Designing a minibinder against GreA

The target is the transcription elongation factor GreA from Candidatus Saccharibacteria, and its binding site poses a problem of mixed chemistry. Helices rich in charged side chains lie beside loops with exposed nonpolar groups, so a binder must pair charges in one place and cover greasy surface in another. Every structure and binding outcome here comes from computation rather than experiment.

Target sequence: MKKIVNLTKDGKAELEKELKALIAERPQVADRLAYARSFGDLKENQEYTDARAEQRQIETRILEIEEILKNAKVIETGSFEKVSVGAKIRIKMLGKEHEYTIVGEVEADPLNGRISDISPIGKAIMGKKVGDKYVLPNGNEGEILAIE

Starting binder sequence: MDLSLFSPRERRRILEQRLREVYRQRARAVRRLRALEDDESAEAAAERKELRYQIRAAEDEIRQLRRALAEIEAEMRQ

Co-folded model of the target and the binder:
């Protein structure tokens, strides 16, 4: 069942950026496949096998992003009194500050600061206000420093 | 990065991105190693030795990442 996906303006832009980068990788992966073919029996060629796996990963992710963007509805970001989907937050955890944007699961990309509302950390902070403390499943405590 | 903070799907994304990076690192090292195959200089011999170490390290990481990804995929089939 396909769902309409609500994306922030920034979330959509980041997915479009990722899509463009993945498409640009296609010729590079194709070159690695061609290079690997020059070196013997393909069934026993680890370099070819790895390049094929990389190609599959890239193509699968491209199709996934295209489907997300096809079904996307851009929502406006506004003022947030509490942590909610679309909010950009700054938190303090273990003496360090972290900056995250809360998003739906399909646009989550933790390495780029986008965490889902259904992740353990997302669940712990949803609905909190600036100055509120929260407890992670591992028992560590944190604090909401800012919501934008 | 504490992966316990993230959902299985998010953990899969993180590991897949790392795996692609390691594939690229290994491929680059293999291509460079082959380009040095016939170079008899001492400098090339030293570089080949370093490249072989890098390739072995990458192969180890690929195995670890694939194992971790398989575990996540099994978890997600629940």
């Amino acid at each position: 069942m396909k769902k309409i996906v609500n994306l922030t303006k920034d979330g959509k832009a980041e997915l479009e950026k990722e899509l463009k980068a993945l498409i640009a990788e296609r010729p590079q992966v194709a070159d690695r496949l061609a290079y690997a073919r020059s070196f013997g029996d393909l069934k026993e060629n680890q370099e070819y096998t790895d390049a094929r796996a990389e190609q599959r990963q890239i193509e699968t992710r491209i199709l996934e992003i295209e489907e997300i963007l096809k079904n996307a509805k851009v929502i406006e970001t506004g003022s947030f009194e509490k942590v909610s989907v679309g909010a950009k937050i700054r938190i303090k955890m273990l003496g360090k500050e972290h900056e995250y944007t809360i998003v739906g699961e399909v646009e989550a990309d933790p390495l780029n600061g986008r965490i889902s509302d259904i992740s353990p950390i997302g669940k712990a902070i949803m609905g909190k206000k600036v100055g509120d403390k929260y407890v992670l499943p591992n028992g560590n405590e944190g604090e909401i420093l800012a919501i934008e | 990065m504490d992966l316990s903070l993230f959902s299985p799907r998010e953990r899969r994304r993180i590991l897949e991105q790392r795996l692609r990076e390691v594939y690229r690192q290994r491929a680059r090292a293999v291509r460079r190693l082959r380009a040095l195959e016939d170079d008899e200089s001492a400098e090339a011999a030293a570089e080949r030795k370093e490249l072989r170490y890098q390739i072995r390290a990458a192969e180890d990481e690929i195995r670890q990442l694939r194992r971790a990804l398989a575990e996540i995929e099994a978890e997600m089939r629940q």

The 78-residue binder meets GreA mainly through its N-terminal loop and first helix. Each design makes substitutions in the template, meaning the best binder so far, and is compared with it.

1. Problem: Ser4, in the binder's N-terminal loop, only grazes target Pro120 and Asn138. Does the S4T variant lose affinity for the target? Solution: No, predicted affinity is preserved. Thr4 brushes the same residues, so its extra methyl group seems to find little to cover. The starting design remains the template.

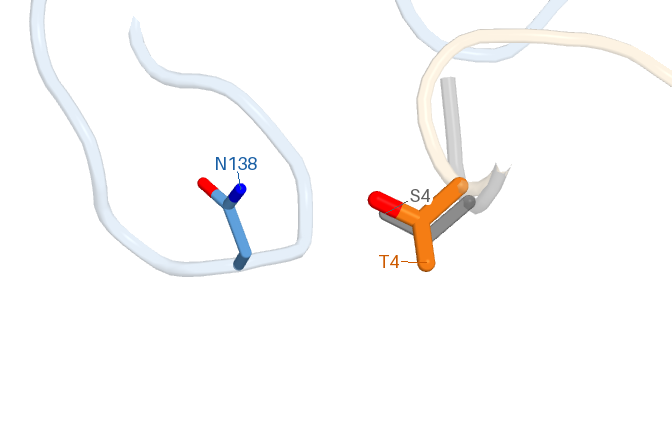
S4T near target Asn138, with the old side chain in gray, the new one in orange and the target in blue. Dashes in these pictures mark polar contacts in a single prediction; a bond that most other predictions lack is treated as absent in the text.

2. Problem: Ile14, on the binder's first helix, rests against target Pro110 and Leu111. Is the effect of I14E on affinity enhancing, neutral or detrimental? Solution: Detrimental, by prediction, and Ile14 stays. No reliable bound structure emerges, but a carboxylate is probably a poor partner for this nonpolar patch, where it would shed water without finding a countercharge.

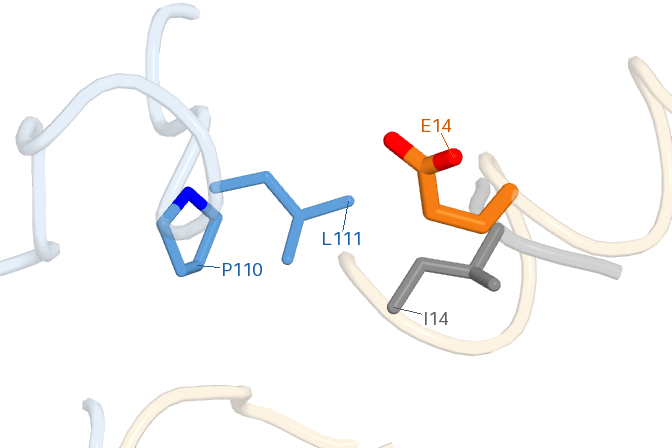
I14E beside target Pro110 and Leu111.

3. Problem: Binder loop residue Asp2 skims target Asn138, while first-helix Gln17 lies against target Leu111. What is the effect of D2P with Q17M on binding? Solution: Negative, as computed. Neither new residue holds a steady contact. Binder Met1 moves from target Leu111 to Met93, His98 and Tyr100, and binder Glu10 loses a hydrogen bond to target Ser116. Either substitution could be responsible, and neither is kept.

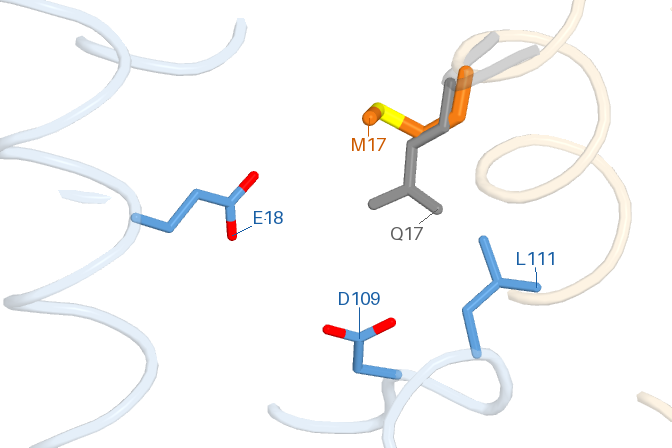
Q17M with target Glu18, Asp109 and Leu111.

4. Problem: Binder loop residue Leu5 nestles among target Met93, Ile121 and Leu136, sharing a backbone hydrogen bond with Ile121. First-helix Arg13 forms salt bridges with target Glu18 and Asp109, close to target Arg61. Is binding lost with L5R and R13A? Solution: Yes, predicted binding declines sharply, and the pair is discarded. The complex cannot be modelled with confidence. Putting charge in a greasy patch and deleting salt bridges could both be costly, but their shares cannot be separated.

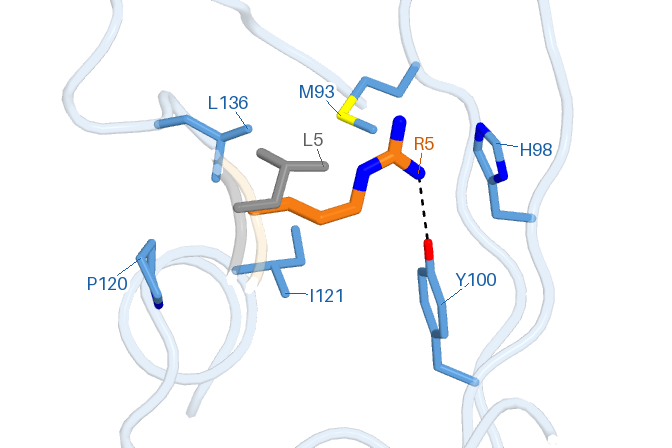
L5R among target Met93, Ile121, Leu136 and their neighbours.

5. Problem: Arg34, at the far end of the binder's first helix, lies against target Tyr35 and Phe39. Does the R34W variant lose affinity? Solution: Yes, predicted affinity falls, so Arg34 stays. Trp34 touches target Phe39 but not Tyr35. A bulky, rigid ring may follow this aromatic surface less well than a long, flexible chain.

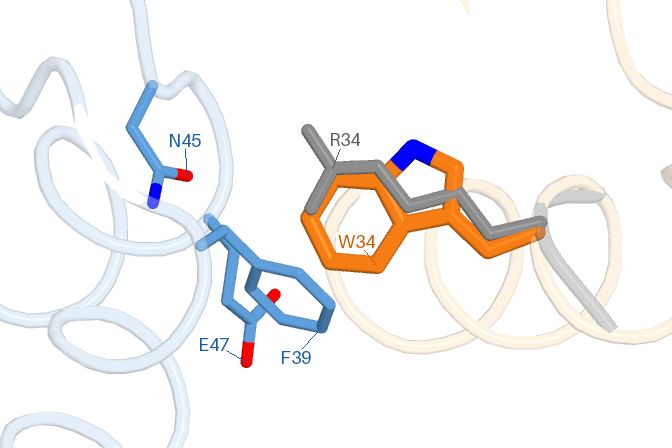
R34W near target Phe39, Asn45 and Glu47, with the old binder laid onto the new pose.

6. Problem: Arg9, early in the binder's first helix, forms a salt bridge with target Glu64 and leans on Glu105. Is R9H enhancing, neutral or detrimental? Solution: Neutral in the prediction. His9 keeps the contact with target Glu105 and gives up the salt bridge, which suggests that this ion pair contributes little. The template is unchanged.

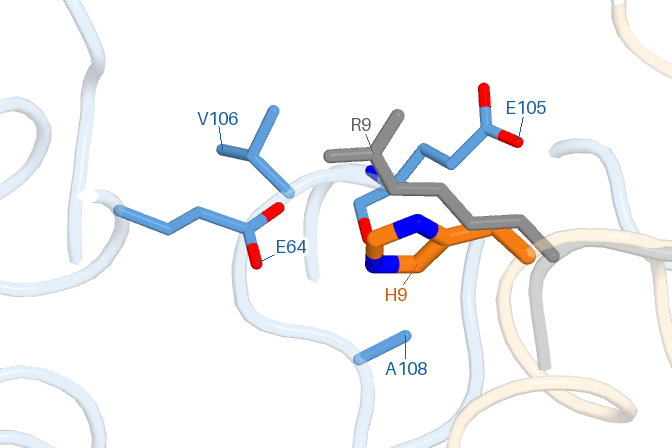
R9H with target Glu64, Glu105, Val106 and Ala108.

7. Problem: Binder Gln17 touches target Leu111, and Arg66, on the binder's second helix, pairs with target Asp50. What is the effect of Q17A with R66Y? Solution: Negative, as modelled, and both are dropped. Ala17 hardly reaches target Leu111, Tyr66 only skims target Ala53 and Gln57, and binder Arg31 loses its salt bridge to target Asp31. Thinner packing and lost charge pairing may both contribute.

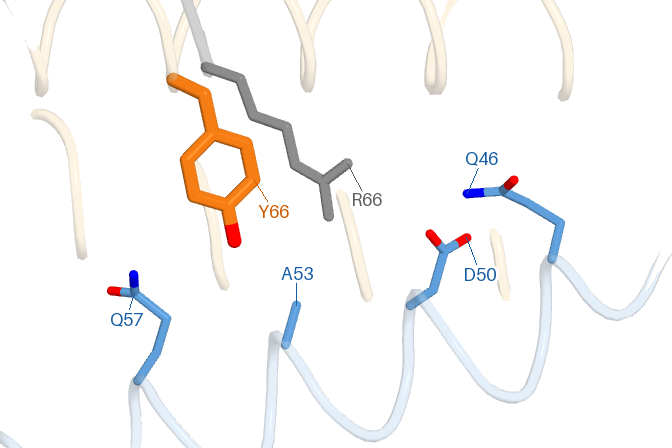
R66Y near target Gln46, Asp50, Ala53 and Gln57.

8. Problem: Arg26, on the binder's first helix, forms salt bridges with target Glu47 and Asp50. Is binding lost with R26K? Solution: No, predicted binding improves, and this design becomes the template. Lys26 keeps the same partners, while binder Glu16 gains a hydrogen bond involving the backbone with target Gln57. Lysine's compact charged tip may fit between the carboxylates better than arginine's broad one.

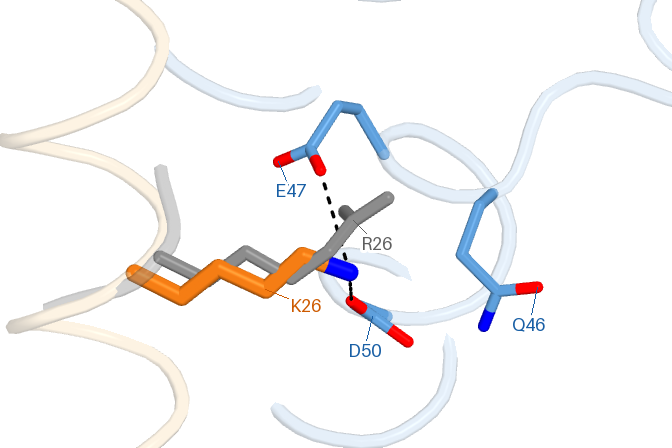
R26K facing target Gln46, Glu47 and Asp50.

9. Problem: Binder Arg13 pairs with target Glu18 and Asp109, but sits near the like charge of target Arg61. Does the R13W variant lose affinity? Solution: Yes, computed affinity drops, and Arg13 is retained. Trp13 merely rests on target Asp109, and binder Leu5 loses touch with target Leu136. The salt bridges seem to be worth more than any relief from repulsion.

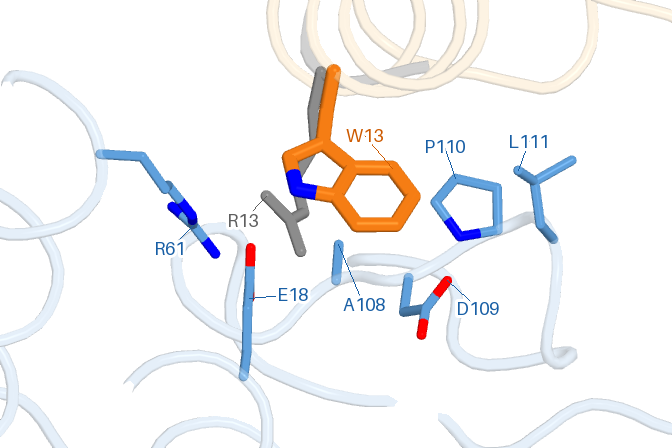
R13W among target Glu18, Arg61, Asp109 and nearby loop residues.

10. Problem: Glu59, on the binder's second helix, has no lasting contact with the target. Is E59A enhancing, neutral or detrimental? Solution: Enhancing, by prediction, so E59A joins R26K in the template. Ala59 has no lasting contact either, leaving the gain unexplained by the interface. Alanine's preference for helices, or the removal of a negative charge, might help indirectly.

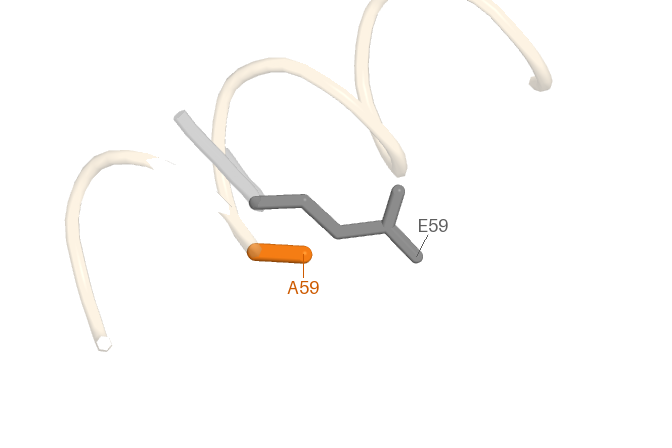
E59A, with no target residue close enough to be drawn.

11. Problem: Binder loop residue Ser7 hydrogen-bonds to target Glu105 and touches Ser119, while binder Arg9 now leans only on Glu105. What is the effect of S7T with R9W? Solution: Positive, as computed, and both enter the template. Thr7 keeps serine's contacts and adds target Ile118. Trp9 spreads over target Glu64, Ile68, Glu105 and Val106 and hydrogen-bonds to the Glu105 backbone. The wider packing plausibly outweighs contacts lost by binder Phe6 and Glu10, though neither substitution can be credited alone.

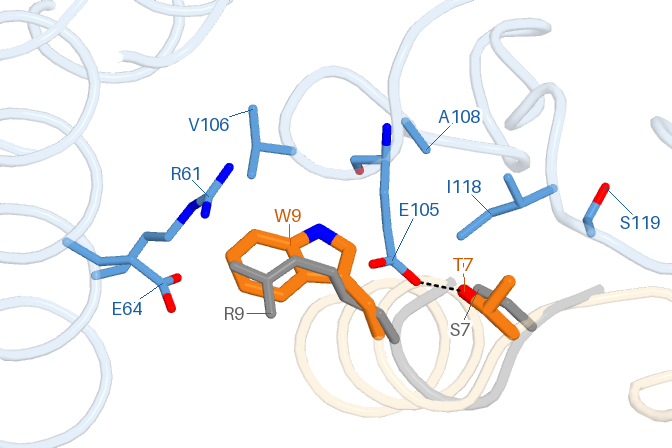
R9W and S7T with target residues including Glu64, Glu105, Val106, Ile118 and Ser119.

12. Problem: Met1, at the tip of the binder's loop, covers target Pro110 and Leu111. Is binding lost with M1L? Solution: No, it is predicted to be preserved. Leu1 makes only glancing contact with target Leu111, so close packing by this terminal residue appears dispensable. The template keeps Met1.

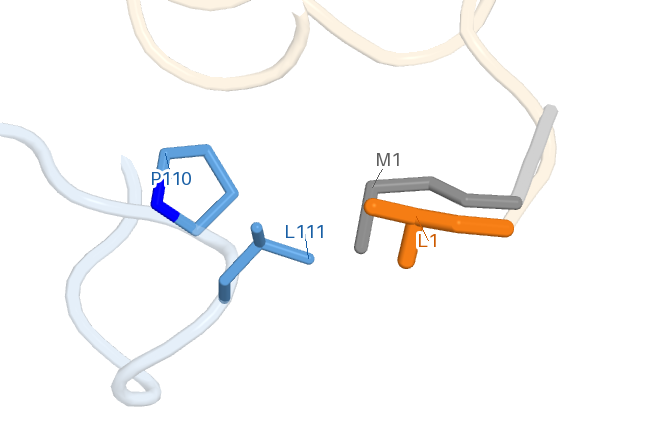
M1L beside target Pro110 and Leu111.

13. Problem: Binder loop residue Phe6 sits against target Pro110 and Ile121. Does the F6Y variant lose affinity? Solution: No, modelled affinity holds about level, and Phe6 stays. Tyr6 retains target Pro110 but not Ile121. Either ring seems able to cover the proline, and the hydroxyl brings no evident benefit.

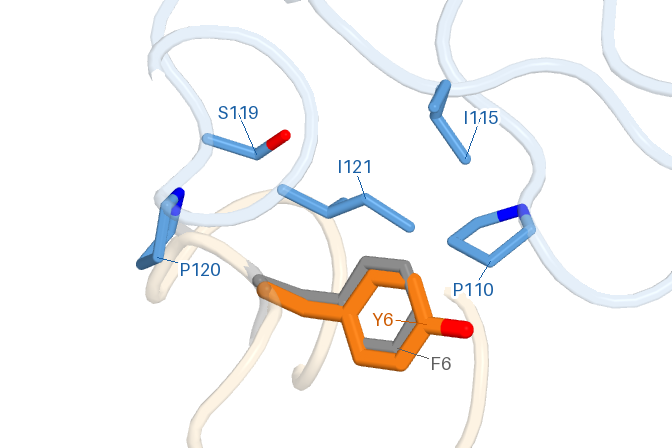
F6Y with target Pro110, Ile115, Ser119, Pro120 and Ile121.

14. Problem: Arg12, on the binder's first helix, forms a salt bridge with target Glu64 near the positive target Arg61. Is R12Y enhancing, neutral or detrimental? Solution: Detrimental in the prediction, so the template stands. Tyr12 finds no steady partner. As at binder position 13, reaching a carboxylate probably repays the cost of a like charge nearby.

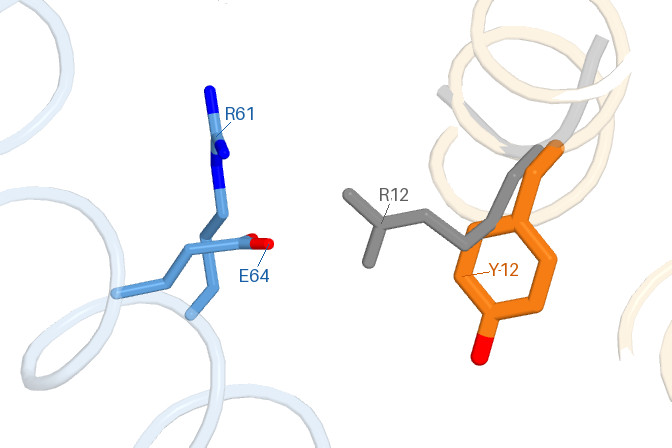
R12Y near target Arg61 and Glu64.

15. Problem: Binder Leu5 contacts target Ile121 and Leu136 and shares a backbone hydrogen bond with Ile121. What is the effect of L5F? Solution: Neutral, as modelled, and Leu5 stays. Phe5 keeps these interactions and extends to target Pro137 and Asn138, but binder Asp2 loses its hydrogen bond to Asn138. The gain and loss may cancel.

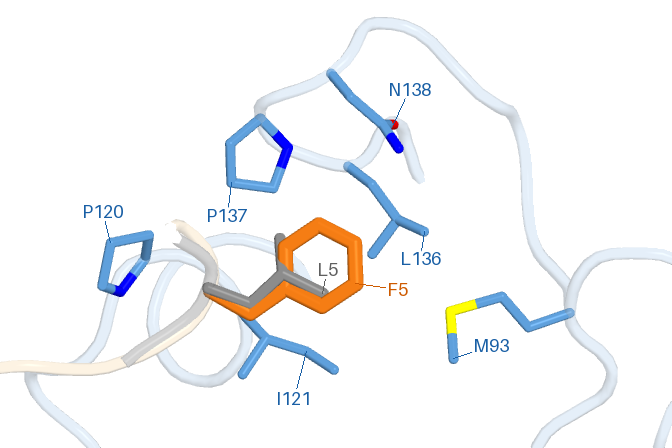
L5F among target Ile121, Leu136, Pro137, Asn138 and their neighbours.

16. Problem: Binder Lys26 pairs with target Glu47 and Asp50, while binder Arg34 now hydrogen-bonds to target Ser38 and rests on Phe39. Is binding lost with K26R and R34Q? Solution: Yes, predicted binding declines steeply, and neither is kept. Arg26 pairs only with target Asp50, Gln34 shifts to target Tyr35, and binder Arg31 loses its salt bridge to target Asp31. Undoing the favorable R26K probably explains part of the fall, and glutamine's shorter reach may add to it.

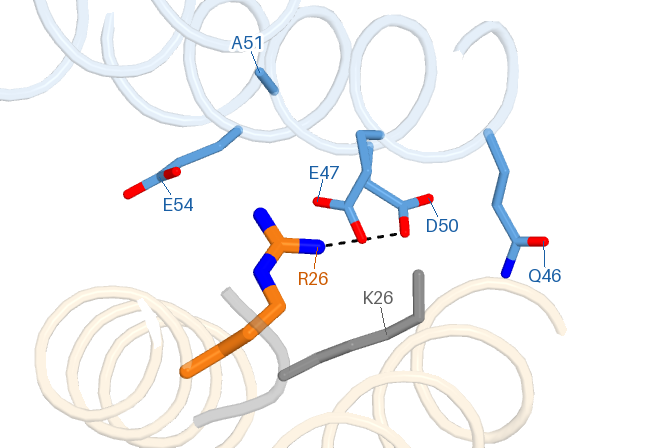
K26R facing target Gln46, Glu47, Asp50, Ala51 and Glu54.

17. Problem: Binder Met1 covers target Pro110 and Leu111, and first-helix Tyr23 lies across target Asp50, Ala53 and Glu54. Does the variant with M1Q and Y23V lose affinity? Solution: Yes, computed affinity falls, and the template is unchanged. Gln1 makes no persistent contact, and Val23 reaches only target Asp50. Since M1L sheds contacts harmlessly, losing the broad tyrosine ring is the likelier cause, although this design does not isolate it.

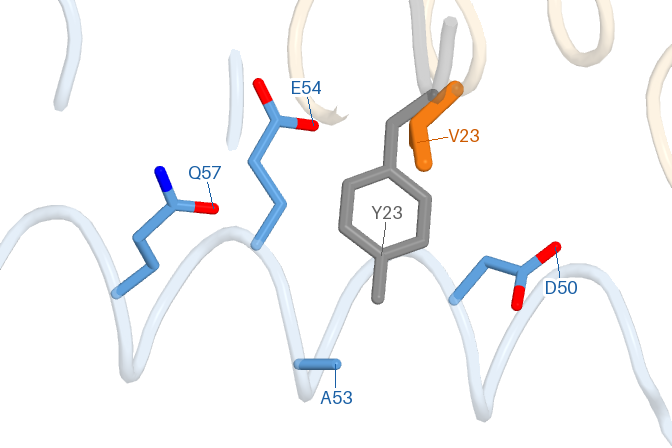
Y23V with target Asp50, Ala53, Glu54 and Gln57.

18. Problem: Binder Arg34 hydrogen-bonds to the side chain and backbone of target Ser38 and lies against Phe39. Is R34M enhancing, neutral or detrimental? Solution: Neutral, by prediction, so Arg34 remains. Met34 gives up the hydrogen bonds but still touches target Phe39, suggesting that a long, flexible chain matters more here than charge.

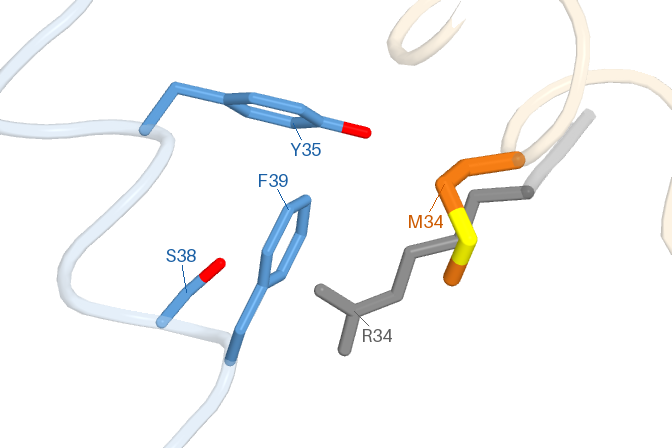
R34M beside target Tyr35, Ser38 and Phe39.

The best binder overall is design 11, which carries S7T, R9W, R26K and E59A. It is predicted to bind far better than the starting design, and its interface is modelled with confidence.

Final binder sequence: MDLSLFTPWERRRILEQRLREVYRQKARAVRRLRALEDDESAEAAAERKELRYQIRAAADEIRQLRRALAEIEAEMRQ

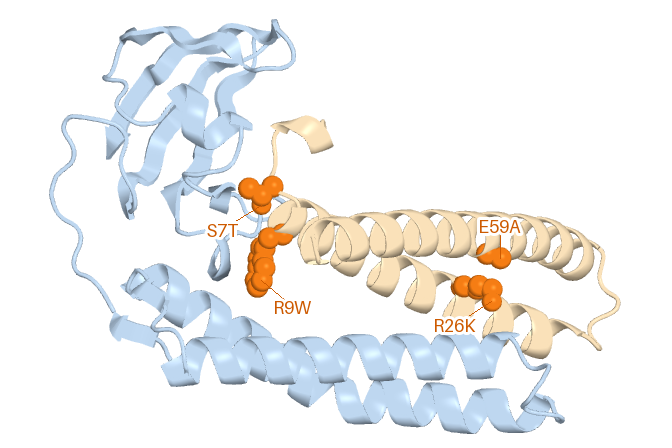
The whole final complex, with the target in pale blue, the binder in pale orange and the side chains that differ from the start as orange spheres.

Along GreA's charged helices, the predictions favor positive side chains that reach carboxylates: binder Arg12 to target Glu64, binder Arg13 to target Glu18, and lysine in preference to arginine at binder position 26, facing target Glu47 and Asp50. Binder Arg24 and Arg31 extend this pattern, though neither is varied. A broad ring appears useful at binder position 23, and a long, flexible arginine or methionine suits position 34, against target Phe39.

Around the target's loops, the predictions favor nonpolar cover. That means leucine or phenylalanine at binder position 5, an aromatic ring at 6, and isoleucine at 14 against target Pro110 and Leu111, together with the binder's Thr7 and Trp9 around target Glu105. Away from the interface, alanine is preferred to glutamate at binder position 59. The changes to avoid, by these predictions, are placing charge against the nonpolar patches, trading the arginines at 12 or 13 for aromatic rings, and putting tryptophan at 34.